Reshaping a nanobody against yeast cyclophilin CPR6

The starting design is a nanobody of 125 residues that settles into no reliable position on its target, the cyclophilin-type domain of the peptidyl-prolyl cis-trans isomerase CPR6 from Saccharomyces cerevisiae. Every interface described here is a computer model, and every effect on binding is predicted from such models rather than measured.

The target sequence is: FFDISIGGKPQGRIVFELYNDIVPKTAENFLKLCEGNAGMAKTKPDVPLSYKGSIFHRVIKDFMCQFGDFTNFNGTGGESIYDEKFEDENFTVKHDKPFLLSMANAGPNTNGSQAFITCVPTPHLDGKHVVFGEVIQGKRIVRLIENQQCDQENNKPLRDVKIDDCGV

The starting nanobody sequence is: EVQLVESGGGLVQPGGSLRLSCAASRFTFFVLPMYWVRQAPGKGLEWVSEIRIASGTTKYPDSVKGRFTISRDNAKNTLYLQMNSLRPEDTAVYYCAALVVEDTSNYGFGLKEYRGQGTLVTVSS

Co-folded model of the target and the binder:
């Protein structure tokens, strides 16, 4: 789960279902980053491997809401529990509906900790991004995030969309 | 590369109607909004209509609301702007535009705007 605030105002909880039977390695990474007990980031030893306290740094209306850069908070960082990056596990689940949970990347086999929640079907991402779960509770909160005013250059919400707490 | 080609401009009398067309080719499958902007002589660009491709939701500024209608023909991959009750102040070059999502090598998605060459609409007696 993620407990979300927008501009410092609590909005409620988003709950995910992870596809452990289809993408167990990818799901385990997300699970451990939600638990926050996998240790410290190798790239920034003072930063825990956790989504807690990080933000949604890129939001594009009618597309997706992106998060998970807990090292740089701007889309350039993040780290997986396995190493800085890990391989694309498979592309079995397609981006065929909104509210799917999928890995952001910087090309083939570059998964770290950054992920996104689809706001519409995004089939142009099939075969490029690993889908590993879906939102089962808090879809209204995802739509609140989607509709935030964002910076025109980098699509960062003008009011911080923060993960105040996360867990299993 | 995405190509947008406008047509349907011309001279029309005040109170008249005109339908602009925008033929789109080489689209990536996911275009966010498509929209029309215009530039009157000696003025900056003014947004005049938007359609969100995912939802079909349309949006207009007060200056054209009730007179202009944006629509899209998915089969022809063509965007339309129906302009009714035209006024001399609607005289402008009208451009169609699309905001397209592209993957980037930097853990994210880039947005790129594509804009056509424009079509001139003159509203004059």
């Amino acid at each position: 789960f993620f407990d979300i605030s927008i501009g410092g105002k609590p909005q409620g909880r988003i709950v995910f279902e992870l596809y452990n039977d289809i993408v167990p390695k990818t799901a385990e990474n997300f699970l451990k980053l939600c638990e926050g007990n996998a240790g410290m980031a190798k790239t920034k030893p003072d930063v825990p491997l956790s989504y807690k306290g990080s933000i949604f740094h890129r939001v594009i209306k009618d597309f997706m809401c992106q998060f998970g850069d807990f090292t740089n908070f701007n889309g350039t960082g993040g780290e997986s529990i396995y190493d800085e990056k890990f391989e694309d596990e498979n592309f079995t689940v397609k981006h065929d509906k909104p509210f799917l949970l999928s890995m952001a990347n910087a090309g083939p086999n570059t998964n770290g900790s950054q992920a996104f929640i689809t706001c519409v079907p995004t089939p142009h991402l099939d075969g490029k991004h690993v889908v590993f779960g879906e939102v089962i509770q808090g879809k209204r909160i995802v739509r609140l995030i989607e509709n935030q005013q964002c910076d025109q250059e980098n699509n960062k919400p003008l009011r911080d969309v923060k993960i105040d707490d996360c867990g299993v | 590369e995405v190509q947008l080609v406008e047509s349907g401009g011309g001279l029309v009398q005040p109170g008249g109607s005109l339908r602009l067309s925008c033929a789109a080719s080489r689209f990536t499958f996911f275009v966010l909004p498509m929209y029309w902007v215009r530039q009157a002589p000696g003025k900056g660009l003014e947004w005049v209509s938007e359609i969100r491709i995912a939802s079909g939701t349309t949006k207009y500024p007060d200056s054209v609301k009730g007179r202009f209608t944006i629509s899209r023909d998915n089969a022809k991959n063509t965007l339309y702007l129906q302009m009714n009750s035209l006024r001399p102040e609607d005289t402008a070059v009208y451009y169609c535009a699309a905001l397209v999502v592209e993957d980037t090598s930097n853990y994210g998605f880039g947005l790129k705007e594509y804009r056509g060459q424009g079509t001139l609409v003159t509203v004059s007696s």

Residues are numbered sequentially along each chain, not by an antibody scheme. Each mutant is built from and compared with the working design, the best sequence so far.

The first mutant, D103E/Y107F, lengthens an acidic side chain and removes a hydroxyl in the nanobody's CDR3 loop. Computed binding stays about level. Neither sequence docks convincingly, so there are no contacts to compare, and the starting sequence remains the working design.

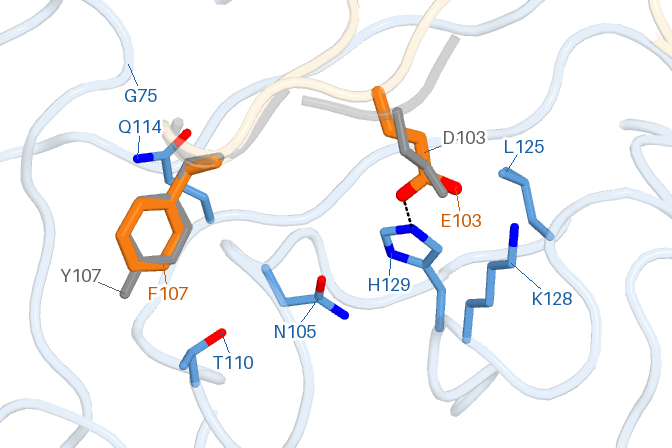
The Y107F and D103E swaps are shown with target Asn105, Thr110, Gln114, Lys128 and His129, with old side chains in gray, new ones in orange and target residues in blue. The close-ups each come from a single predicted structure, whose polar contacts are dashed; the description keeps to bonds found in a majority of the models.

F30H/S105G changes both CDR1 and CDR3, and computed binding goes up. The nanobody now takes a definite position, in which its His30 hydrogen-bonds to the backbone of target Asp62 and rests against target Phe63. Binder Gly105 makes no lasting contact, though glycine's flexible backbone may help CDR3 fit. Neither swap can be credited alone, and both enter the working design.

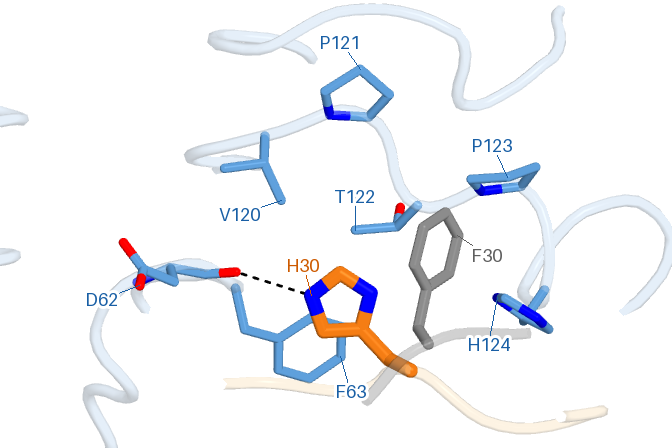
The F30H swap is shown with target Asp62, Phe63, Val120 and His124.

With Y107A, computed binding goes down. Binder Tyr107 lies against target Ala104, Asn105, Ala106 and Gln114 and hydrogen-bonds to the backbone of target Thr110, while its own backbone bonds to target Arg58, Gln66 and Asn105. Alanine could in principle keep those backbone bonds, yet the mutant has no dependable placement. A methyl group is probably too little to hold this stretch of loop in position, and the swap is dropped.

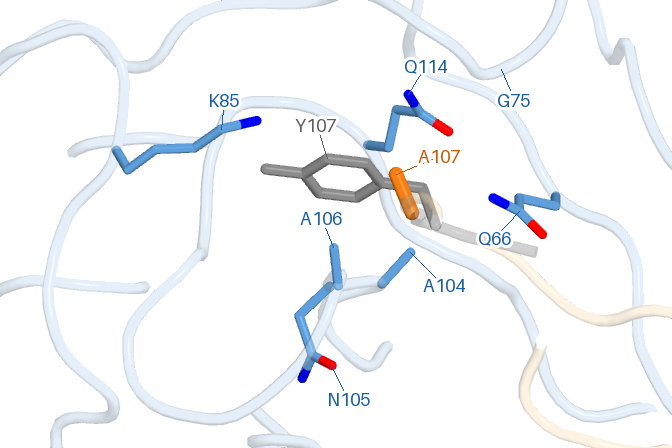
The Y107A swap is shown with target Gln66, Ala104, Asn105, Ala106 and Gln114.

Computed binding goes down for N106M/L111T as well. In the working design, Asn106 only grazes target Gly75, Asn105 and Ala106, while Leu111 leans on target Ile60. The mutant no longer docks clearly. Trading leucine for the shorter, more polar threonine may weaken a hydrophobic contact, but the methionine could also be responsible. Neither is kept.

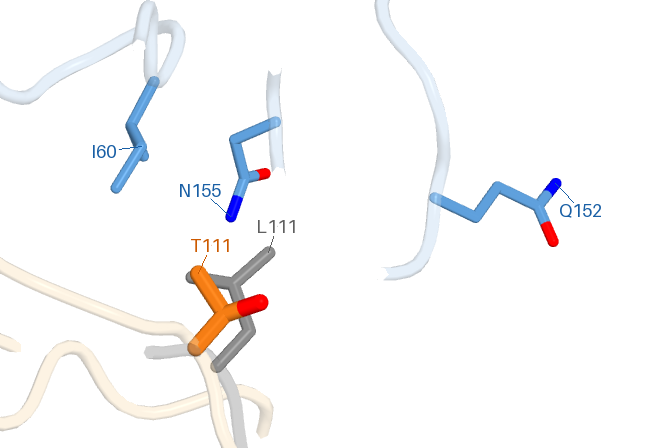
The L111T swap is shown with target Ile60, Gln152 and Asn155.

F29G/H30F/F109W leaves computed binding about where it was. Binder Phe109 sits against target Phe63, Met64 and Leu125; the larger Trp109 also reaches target Gln66, Phe116 and His129, and its backbone bonds to target Arg58. Binder Phe30 gives up the histidine's bond to target Asp62 but touches target Phe63, Val120 and His124, while Gly29 loses a faint contact with that same His124.

Elsewhere, binder Val101 and Leu111 gain contacts with target Ile60 and Asn155, respectively, and binder Arg52 and Ala54 lose theirs with target Lys61 and Asp62. Gains and losses appear to cancel, and in this combination docking does not require His30. The working design is unchanged.

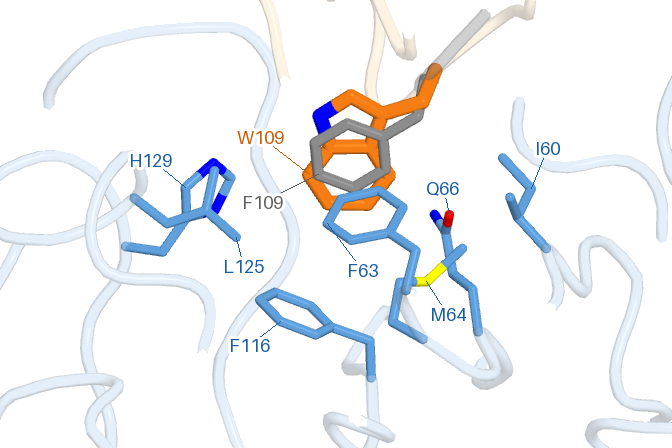
The F109W swap is shown with target Phe63, Met64, Gln66, Phe116, Leu125 and His129.

F109Y adds just a hydroxyl, and computed binding goes down sharply. The phenylalanine's contacts with target Phe63, Met64 and Leu125 give way to a complex with no settled arrangement. Size alone is an unlikely cause, since tryptophan fits here in the previous mutant. More plausibly, the hydroxyl would be buried in a greasy pocket without a hydrogen-bonding partner. The binder keeps Phe109.

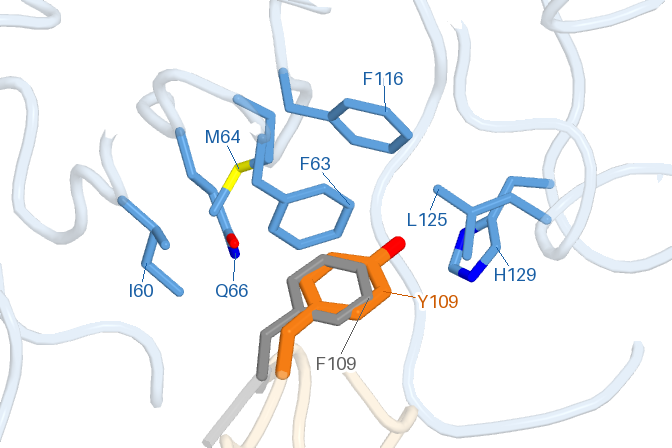
The F109Y swap is shown with target Phe63, Met64, Phe116 and Leu125.

In F29S/L32H/V101M, computed binding goes down. Before the swaps, binder Phe29 brushes target His124, binder Leu32 lies against target Ile60 and Asp62, and binder Val101 meets target Phe63. Afterwards the nanobody cannot be placed reliably. A polar ring at position 32 or a longer chain at 101 may suit this largely hydrophobic patch poorly, but the effects cannot be separated, and all three swaps are discarded.

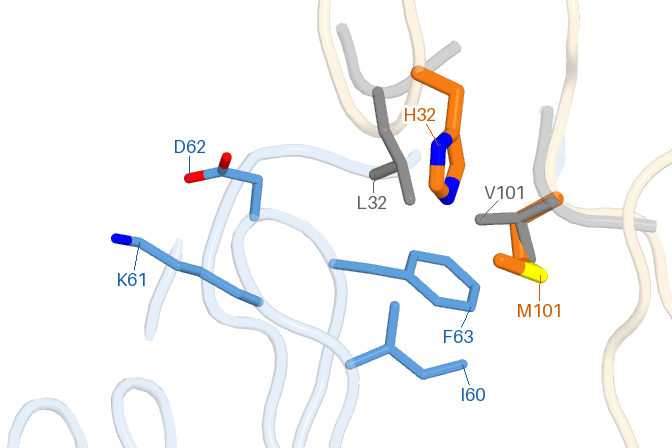
The V101M and L32H swaps are shown with target Ile60, Lys61, Asp62 and Phe63.

D103E/Y107F is tried again, now on the design carrying His30 and Gly105, and computed binding goes up. Where binder Asp103 scarcely reaches target His129, the longer Glu103 lies against it, hydrogen-bonds to it and forms a salt bridge with target Lys128. Binder Phe107 loses the hydroxyl's bond to target Thr110, but keeps the tyrosine's other contacts and adds target Lys85. Binder Phe109 also gains target Phe116.

Both swaps join the working design. The same pair made no difference at the start, which suggests that such fine adjustments pay only once the loop is seated.

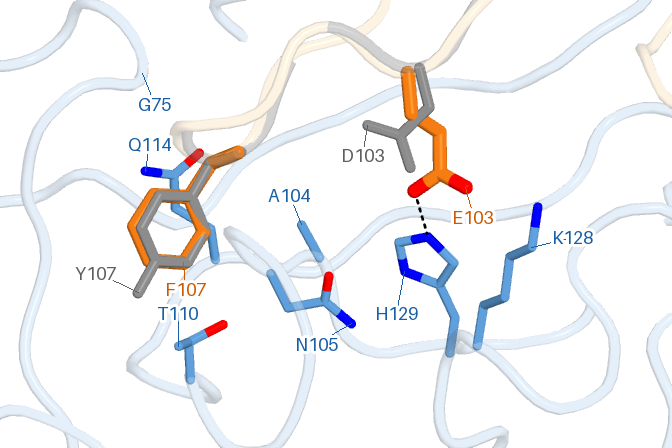
The Y107F and D103E swaps are shown with target Ala104, Asn105, Thr110, Gln114, Lys128 and His129.

For F29G/G110K/E113L, computed binding holds steady. Binder position 29 skims target His124 with or without its ring, and positions 110 and 113 have no persistent target contact before or after. Binder Val101 picks up target Ile60, to no evident benefit. These swaps are not carried forward.

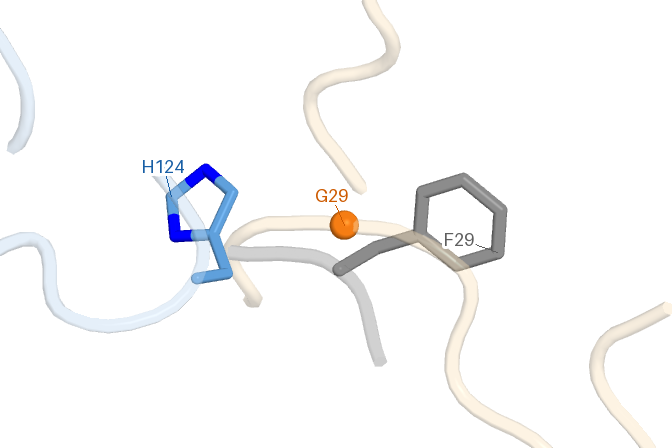
The F29G swap is shown with target His124.

F29G/G110K/L111P repeats two of those swaps with a different third, and computed binding goes up. Binder Gly29 still skims target His124, and Lys110 lightly touches target Glu153. Binder Pro111 takes over the leucine's contact with target Ile60, which binder Val101 also reaches.

These small contact changes do not explain the gain well. Comparison with the previous mutant points toward the proline, which may stiffen the loop while preserving a hydrophobic contact, but it is not tested alone. All three swaps pass into the working design.

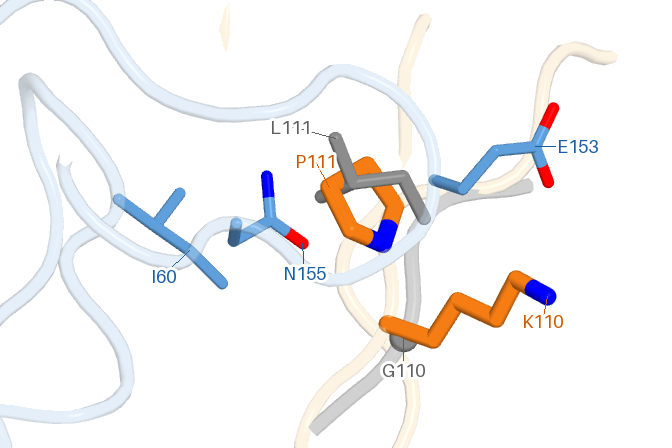
The L111P and G110K swaps are shown with target Ile60, Glu153 and Asn155.

F107N replaces a ring with a small amide, and computed binding is essentially unchanged. Binder Asn107 keeps the backbone bonds to target Arg58, Gln66 and Asn105, still touches target Asn105 and Gln114, and adds a hydrogen bond to the Asn105 backbone. Contact with target Ala104 and Ala106 is lost, as is a bond from the binder's Phe109 backbone to target Arg58. Taken with the alanine result, this suggests that position 107 needs a side chain that supports its backbone bonds, whether by packing or by hydrogen bonding. Phe107 stays.

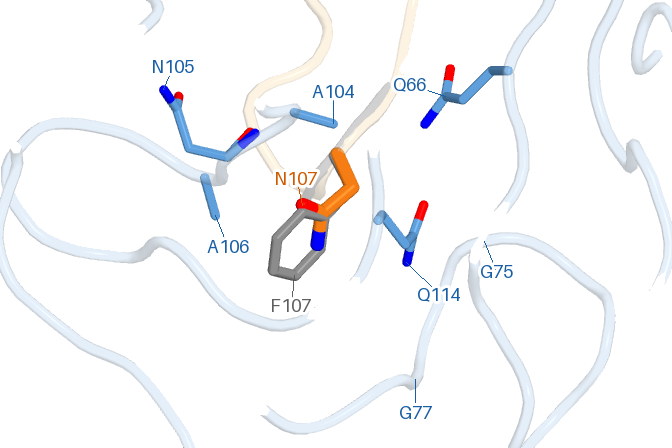
The F107N swap is shown with target Gln66, Ala104, Asn105, Ala106 and Gln114.

E103D/F107Y restores two starting residues, and computed binding goes down slightly. Binder Tyr107 regains its bond to the backbone of target Thr110, and Pro111 gains target Asn155. The shorter Asp103, however, loses the salt bridge to target Lys128 and the hydrogen bond to target His129. The contacts make position 103 the likelier source of the small loss, though the pair is never separated. The working design keeps Glu103 and Phe107.

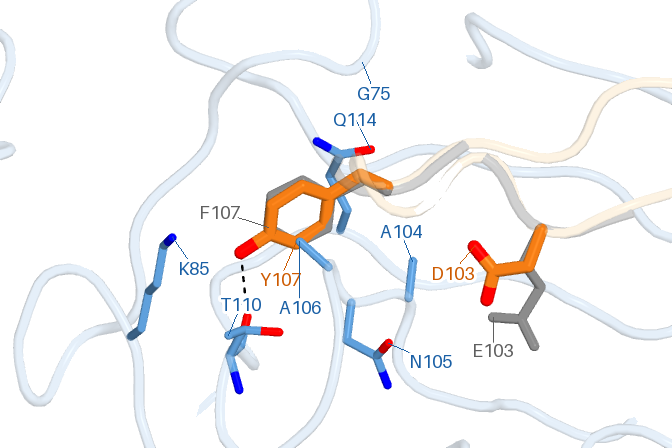
The F107Y and E103D swaps are shown with target Ala104, Asn105, Ala106, Thr110 and Gln114.

With G108E, computed binding goes up slightly. Binder Gly108 hardly meets target Arg58, whereas Glu108 lies against it. An acidic side chain should suit that positive neighbor, although no salt bridge is modelled. Meanwhile binder Glu103 loses its salt bridge to target Lys128, and binder Phe109 its backbone bond to target Arg58, which may be why the gain is small. Glu108 is adopted.

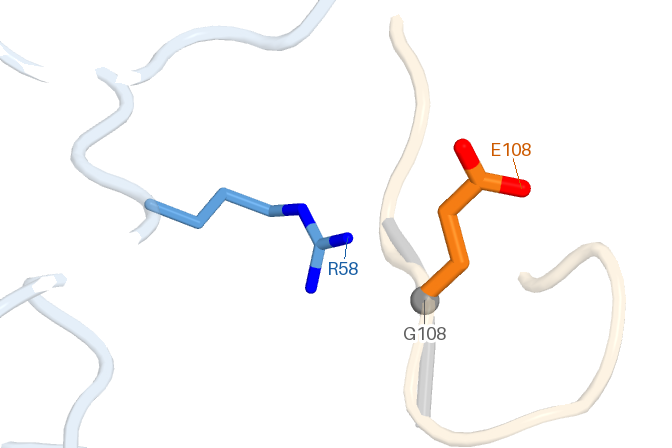
The G108E swap is shown with target Arg58.

For L32Y/P111Q, computed binding goes down steeply. Binder Leu32 and Pro111 both touch target Ile60, with Leu32 also meeting target Asp62, and without them no trustworthy docking emerges. Tyrosine may be too bulky at position 32, and glutamine lacks both the rigidity and the nonpolar ring of proline. Either or both could be at fault, and neither is retained.

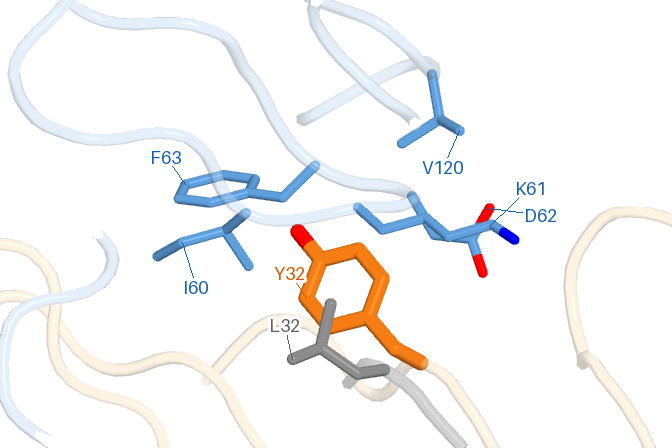
The L32Y swap is shown with target Ile60, Lys61, Asp62, Phe63 and Val120.

The best design overall therefore carries F29G/F30H/D103E/S105G/Y107F/G108E/G110K/L111P. Its computed binding is far above that of the start, and its interface is predicted with moderate confidence.

Its sequence is: EVQLVESGGGLVQPGGSLRLSCAASRFTGHVLPMYWVRQAPGKGLEWVSEIRIASGTTKYPDSVKGRFTISRDNAKNTLYLQMNSLRPEDTAVYYCAALVVEETGNFEFKPKEYRGQGTLVTVSS

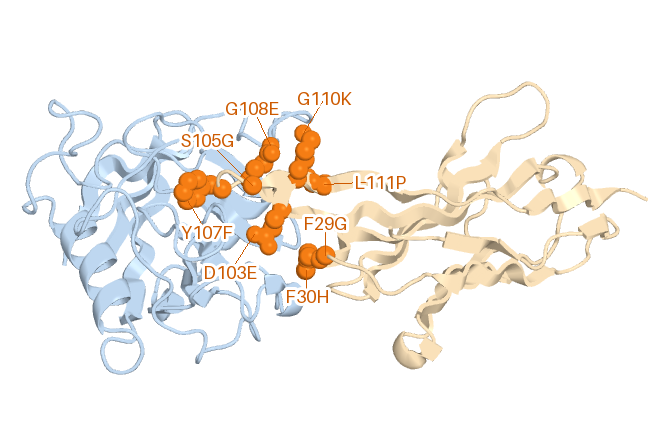
The whole final complex is shown with the target in pale blue, the binder in pale orange and the side chains that differ from the start as orange spheres.

Against this target, the predictions favor an interface carried mainly by CDR3. Binder position 109 calls for a hydrophobic aromatic ring in the pocket of target Phe63, Met64, Phe116, Leu125 and His129; phenylalanine serves, and tryptophan is tolerated alongside other swaps. Position 107 presents its backbone to target Arg58, Gln66 and Asn105, supported about equally well by phenylalanine or asparagine. Glutamate is slightly favored at 108, beside target Arg58, and, paired with Phe107, is favored at 103, where it reaches target His129.

Around target Ile60 and Phe63, the predictions favor compact nonpolar binder residues, namely Leu32, Val101 and Pro111. Next to them, target Asp62 takes a backbone hydrogen bond from binder His30, a salt bridge from Arg52 and a close contact from Ala54. The clearest things to avoid are tyrosine at 109 and alanine at 107. Larger or more polar residues at 32, 101 and 111 also look unfavorable for predicted binding, although that evidence comes only from combined swaps.